Nanobody edits against a bacterial RelE/ParE family toxin

The binder, a nanobody, covers a largely hydrophobic helical surface and the adjoining C-terminal stretch of a bacterial type II toxin-antitoxin system RelE/ParE family toxin. Charged and polar residues line the edges of this surface.

Target sequence: MQRWKIAFYENEDGNYPVQDYLFDGKNETDFIVIFNVIQRLSRIGQYLLDTNMAKRLGGDLYELRKNRHRIIYAQDGDRFILLSAFLKKTQKTPTKELIRAKKHLEKYRKTGKCLEFNIPDSR

Starting binder sequence: QVQLVESGGGSVQAGGSLRLSCAASGYPLSRAWIGWFRQAPGKEREGVAALTARRDKTYYADSVKGRFTVSLDNAKNTVYLQMNSLKPEDTALYYCAANLVPLGDFSDEYYYAYWGQGTQVTVSA

This is the structural model for those sequences.
């Protein structure tokens, strides 16, 4: 049962950077692990921070983590906004990814534009 | 919210053709992963075909390859399943399903978040 709303941040062009990342063909083989992490966020919210699947980044930013996938998100009430995504290349989150996610969060706070989507219940 | 409505089911003689439609509201199907499933009496629901326009890919179960074609009309936000050379074993309730994130296996219904009500296809010998 989904208990938290999950949404993709919408940029000025009407695109969804995190959704685009997930649909990238080179990431296709990892879909199950990415999907399971997002599904768990929708079920337990920020209790996910008690696991290795999420981490605080500071500045109201958080990070979903599985294998090399990283998705930066923020909380807005009962909604989590997926802001940006990248493949891990180093142990530390690159400064440019933090700057990009912060800019996306600032834009989201001004426009409120996002795409909420359903997460299938586990069987 | 994404909603899916199937239509175009009916009865047809073996060797005939039908085209199923799946009209969507609330989200453009060009940005979704869309699948067709079917459930015959006494059997589990199985994946038939799928389309992801973003990757320019279509997928088919072996039992329908060469006979069924899935396509998308962006202007009408509608996915079609063209079914040719129909056989009695194609008799089933056909469902349209969608997801807004990529799927690991087009035929695994677990990953589809949005479902239509189904439309019946009956193929008589």

Numbering is sequential along each chain and follows no antibody scheme. At the start, the binder's CDR3 loop lies against target L22, F23, F31, F35 and F117, while CDR1 reaches target N15 and Q19 and CDR2 meets target D20 and E28. All structures, and every gain, loss or lack of change described here, are computational estimates rather than measurements.

1. With V101->I, the binder likely ranks above the running best, here the starting sequence. This CDR3 residue sits among target F8, L22, F35 and F117 both before and after the edit, although isoleucine gives up the contact with target F31. Its extra carbon may fill the hydrophobic pocket more completely. The edit is carried forward.

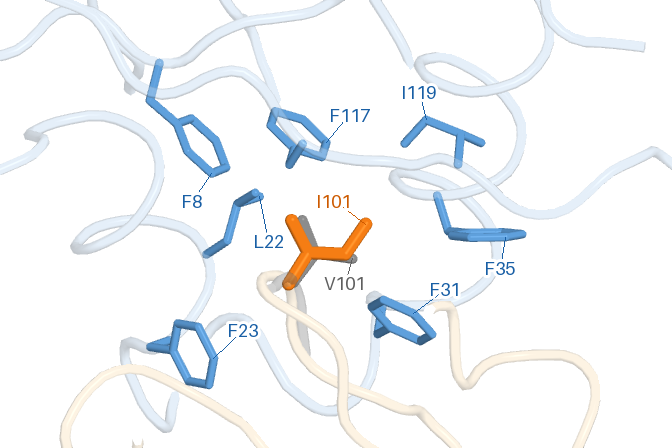
V101->I, with the old side chain in gray, the new one in orange, and target residues including F8, L22, F35 and F117 in blue. Here and below, any dashes link polar atoms that lie close in one sampled model; the text counts only contacts that most of the models share.

2. The model suggests that G104->P leaves affinity for the target much higher than before. Glycine at this CDR3 position only grazes target F31, whereas proline rests against target F31 and I32. Binder R55 also trades its salt bridge with target E28 for contact with target F23 and a hydrogen bond to the target K26 backbone. Proline plausibly adds nonpolar surface while stiffening the loop. This design becomes the running best.

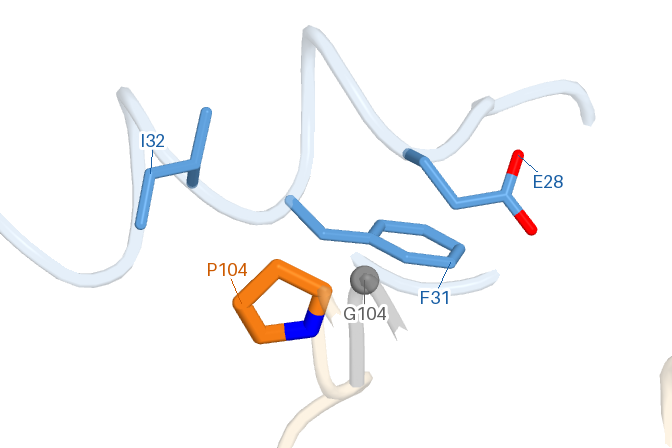
G104->P beside target E28, F31 and I32.

3. The Y27->W + L103->M variant is predicted to engage the target less strongly than the running best does. In CDR1, Y27 hydrogen-bonds to target Q19 and leans on target L115; tryptophan loses that bond and only skims target L115 and E116. Binder position 103 makes marginal contact with target F31 either way. Losing the tyrosine is the likelier cause, though the edits are not separated. Neither is kept.

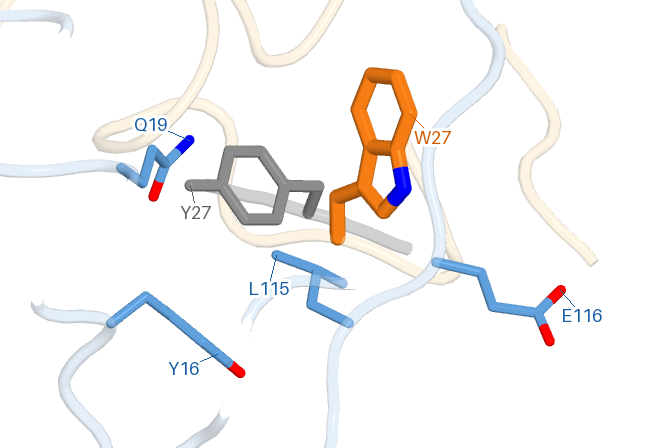
Y27->W near target Y16, Q19, L115 and E116.

4. Under P102->V + P104->N, the interface is expected to become much weaker. In CDR3, V102 keeps target F23 and F31 but exchanges target L22 for E28, and the polar N104 retains only faint contact with target F31 and I32. Removing both prolines probably costs hydrophobic packing and loop rigidity, in unknown shares. Both prolines stay.

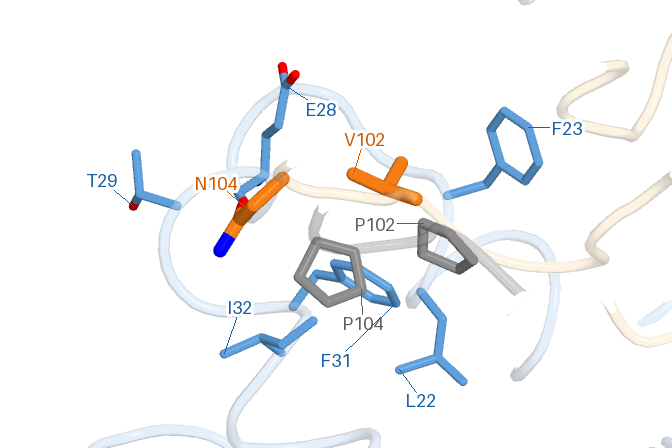
P102->V + P104->N with target L22, F23, E28, F31 and I32.

5. With E109->S, the binder is predicted to grip the target about the same. Neither glutamate nor serine at this CDR3 position makes a lasting contact with the target, which is consistent with the charge mattering little here. The running best is unchanged.

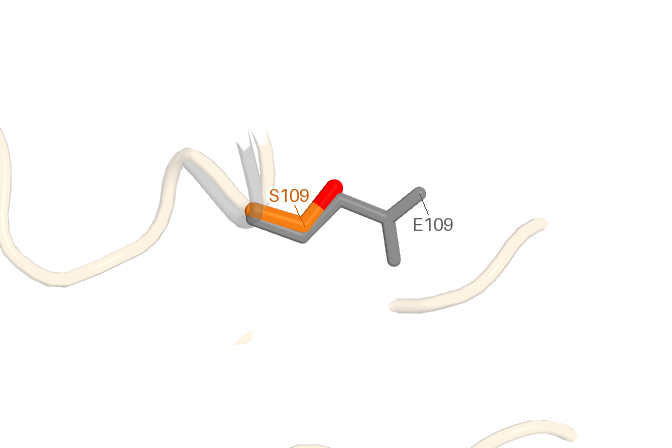
E109->S, with no target residue close enough to be drawn.

6. With L100->F + P102->W, the binder likely ranks far below the running best. F100 preserves leucine's backbone hydrogen bond to target Q19 and its contacts with target L115 and F117. W102, like valine earlier, loses target L22 and meets target E28 instead. That shared loss points toward position 102, although a cost from the larger residue at 100 cannot be excluded. The pair is dropped.

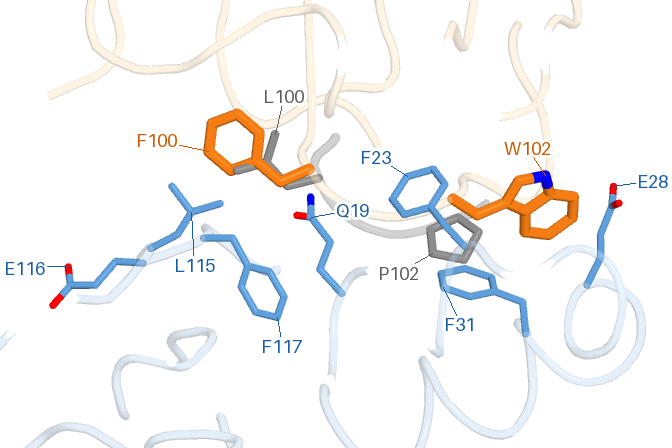
L100->F + P102->W among target Q19, F23, E28, F31, L115 and F117.

7. The model suggests that P102->K leaves affinity much lower than before. Lysine forms a salt bridge with target E28 but abandons proline's contacts with target L22, F23 and F31. This single edit isolates position 102 and implies that a charge pair at the rim cannot replace a compact ring seated on the hydrophobic patch. Proline is retained.

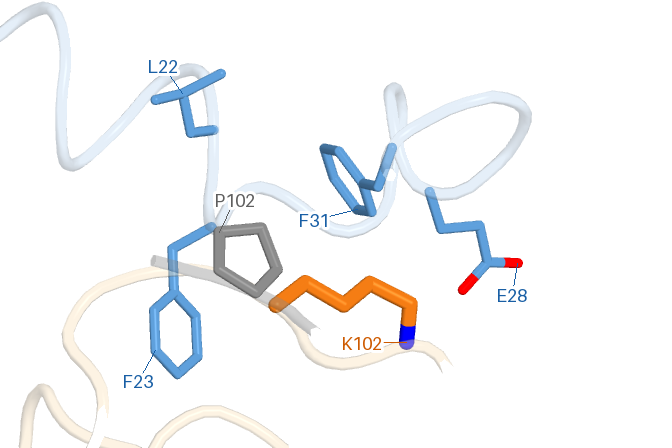
P102->K with target L22, F23, E28 and F31.

8. The R31->I + I101->V variant is predicted to engage the target far less strongly than the running best does. Beforehand, binder R31 in CDR1 hydrogen-bonds to target N15, and binder I101 occupies the pocket of target F8, L22, F35 and F117. The variant cannot be placed reliably on the target, so its contacts are unknown and offer no explanation. Neither edit is adopted.

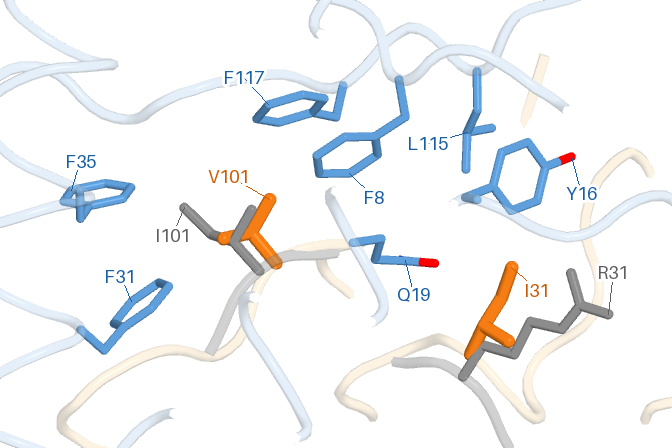
R31->I + I101->V with target residues including F8, Y16, Q19, F35 and F117.

9. Under R54->E, the interface is expected to become weaker. Arginine at this CDR2 position forms a salt bridge with target D20 and lies against target F23. Glutamate loses both interactions and puts a negative charge beside that aspartate, so repulsion probably adds to the loss. Arginine stays.

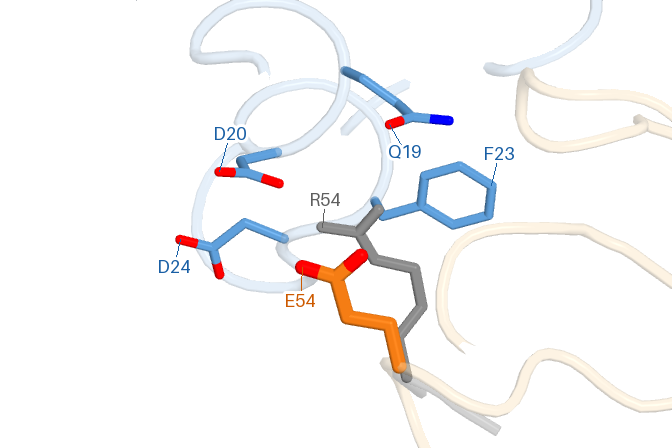
R54->E near target Q19, D20, F23 and D24.

10. With R31->I + R55->N, the modelled binder grips the target much worse. I31 lacks arginine's hydrogen bond to target N15 and only brushes target Q19 and F23. In CDR2, R55 lies against target F23 and F31 and bonds to the backbone of target F23 and K26; the shorter asparagine replaces all this with a hydrogen bond to target E28. Either loss could contribute, and both arginines remain.

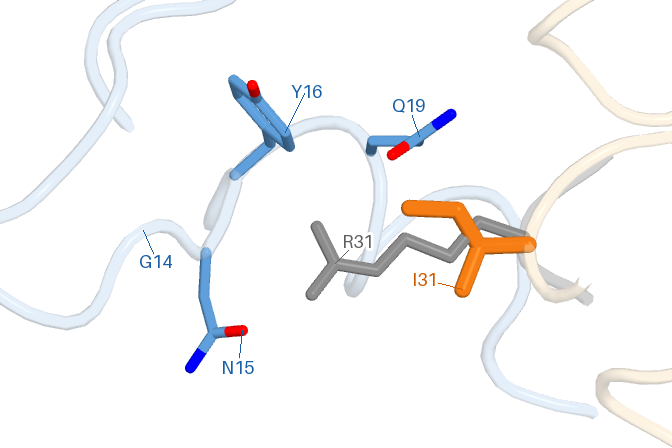
R31->I beside target G14, N15, Y16 and Q19.

11. With R31->L + P104->Y, the binder likely ranks well below the running best. L31 bonds to target Q19 through its own backbone, but the link to target N15 is gone. Y104 keeps target F31 and loses target I32. A missing polar contact and a less constrained CDR3 are both plausible causes, and the pair is set aside.

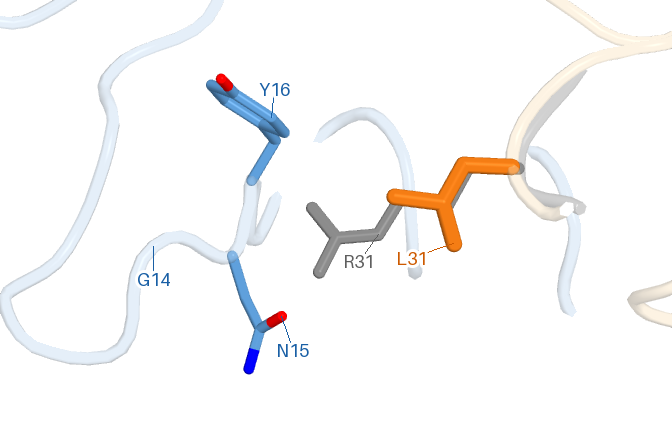
R31->L near target G14, N15 and Y16.

12. The model suggests that D108->L leaves affinity much lower than before. This CDR3 aspartate forms a salt bridge with R123 at the target's C-terminus, whereas leucine finds no stable partner. Binder Y110 also loses contact with target F35. The charge pair may therefore help position the neighbouring loop as well as attract the target. Aspartate is kept.

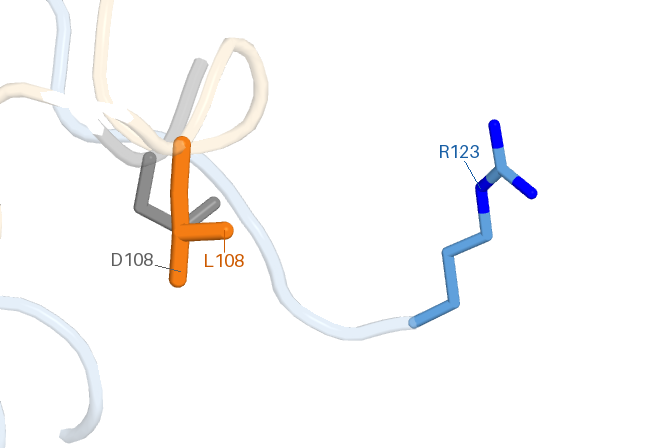
D108->L with target R123.

13. The R31->G + P104->Y variant is predicted to engage the target far less strongly than the running best does. Glycine loses the hydrogen bond to target N15 and scarcely reaches target Q19 and F23. Here Y104 contacts both target F31 and I32, as proline does, so preserving those contacts is not enough for this pair. As in design 11, the two positions cannot be judged separately. Neither edit is retained.

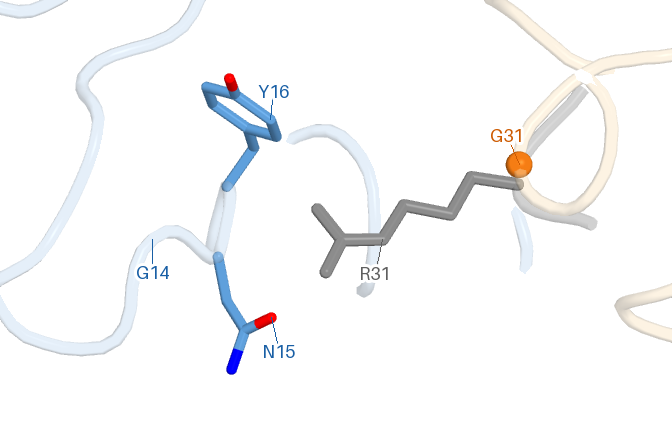
R31->G near target G14, N15 and Y16.

14. Under L103->V + F106->W, the interface is expected to become stronger. The contacts of these CDR3 residues do not explain the gain: position 103 still only grazes target F31, and position 106 has no persistent target contact before or after. Elsewhere, binder P104, Y110 and A113 gain contacts with target F35, S122 and P120, respectively, while some other contacts lapse. The pair may act indirectly by adjusting the loop's shape. Both edits enter the running best.

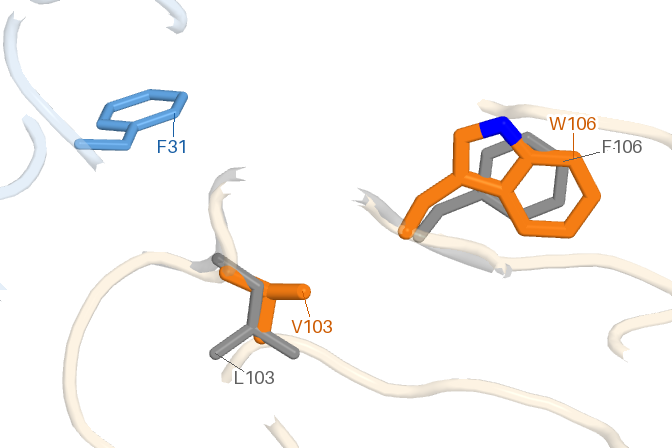
L103->V + F106->W with target F31.

15. With P28->T + D56->G, the binder is predicted to grip the target about the same. These positions, in CDR1 and CDR2, make no sustained target contact in either form. Binder R54 and R55 lose their links to target D24 and K26, respectively, while binder R55 and K57 gain salt bridges with target E28, changes that may offset one another. The edits are not carried forward.

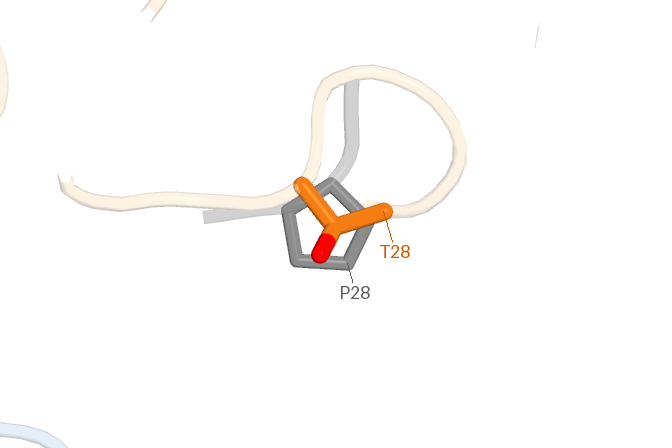
P28->T, with no target residue near enough to be shown.

16. With L100->E, the binder likely ranks below the running best. The backbone hydrogen bond to target Q19 survives, as does contact with target F117, but contact with target L115 is lost. A carboxylate is costly to strip of water and probably suits this nonpolar surface less well than leucine, which is retained.

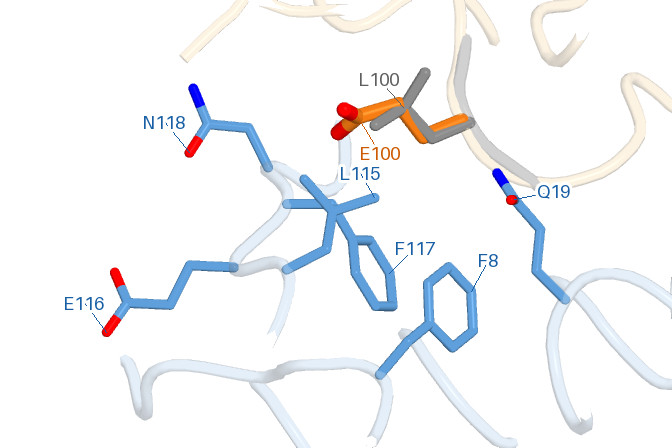
L100->E among target residues including F8, Q19, L115 and F117.

17. The model suggests that Y111->D leaves affinity much lower than before. This CDR3 tyrosine covers target I32 and F35. Aspartate leaves both for a salt bridge with target R123, and binder P104 also loses target F31. As in design 7, a new charge pair appears unable to repay the loss of hydrophobic packing. Tyrosine stays.

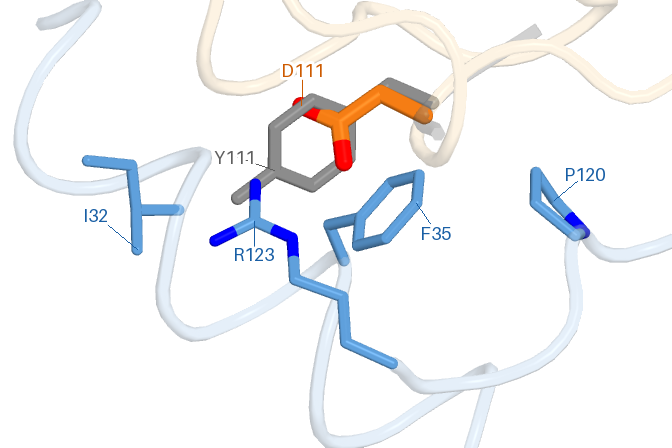
Y111->D with target I32, F35, P120 and R123.

18. The R54->S + P104->I variant is predicted to engage the target far less strongly than the running best does. Serine gives up arginine's salt bridges with target D20 and D24 and hardly reaches target F23. I104 keeps proline's contacts with target F31, I32 and F35, though it lacks the ring's backbone constraint. Design 9 supports a role for the arginine, but both edits may contribute. Neither is kept.

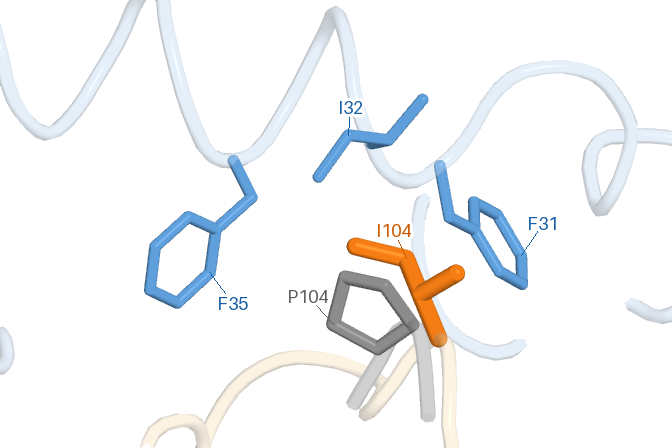
P104->I against target F31, I32 and F35.

The overall best is design 14, which carries V101->I + L103->V + G104->P + F106->W and is predicted to bind far better than the starting binder. Its interface is modelled with confidence.

Final binder sequence: QVQLVESGGGSVQAGGSLRLSCAASGYPLSRAWIGWFRQAPGKEREGVAALTARRDKTYYADSVKGRFTVSLDNAKNTVYLQMNSLKPEDTALYYCAANLIPVPDWSDEYYYAYWGQGTQVTVSA

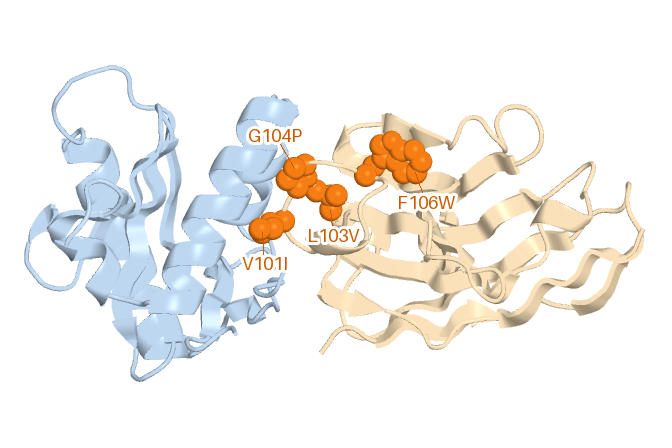
The whole final complex, with the target in pale blue, the binder in pale orange, and side chains that differ from the start as orange spheres.

The predictions favor a binder whose CDR3 lays closely fitting nonpolar side chains on the target's hydrophobic surface. Binder I101 occupies the pocket of target F8, L22, F35, I38, F117 and I119, and binder L100 covers target L115 and F117. Prolines at binder positions 102 and 104 meet the patch around target F31, with the aromatic binder Y111 over target I32 and F35. Binder V103 and W106 are favored as a pair, despite making little direct contact.

Around this core, the predictions favor complementary charges: binder R54 facing target D20 and D24, and binder D108 facing target R123. They also support keeping the hydrogen-bonding side chains of binder Y27, R31 and R55, although that evidence comes only from combined edits. Binder positions 28, 56 and 109 tolerate the substitutions tried. The changes to avoid are replacing the proline at 102 or, less certainly, the one at 104, placing an acid beside target D20, removing the charge at 108, and trading hydrophobic packing for a charged side chain, even one that gains a salt bridge.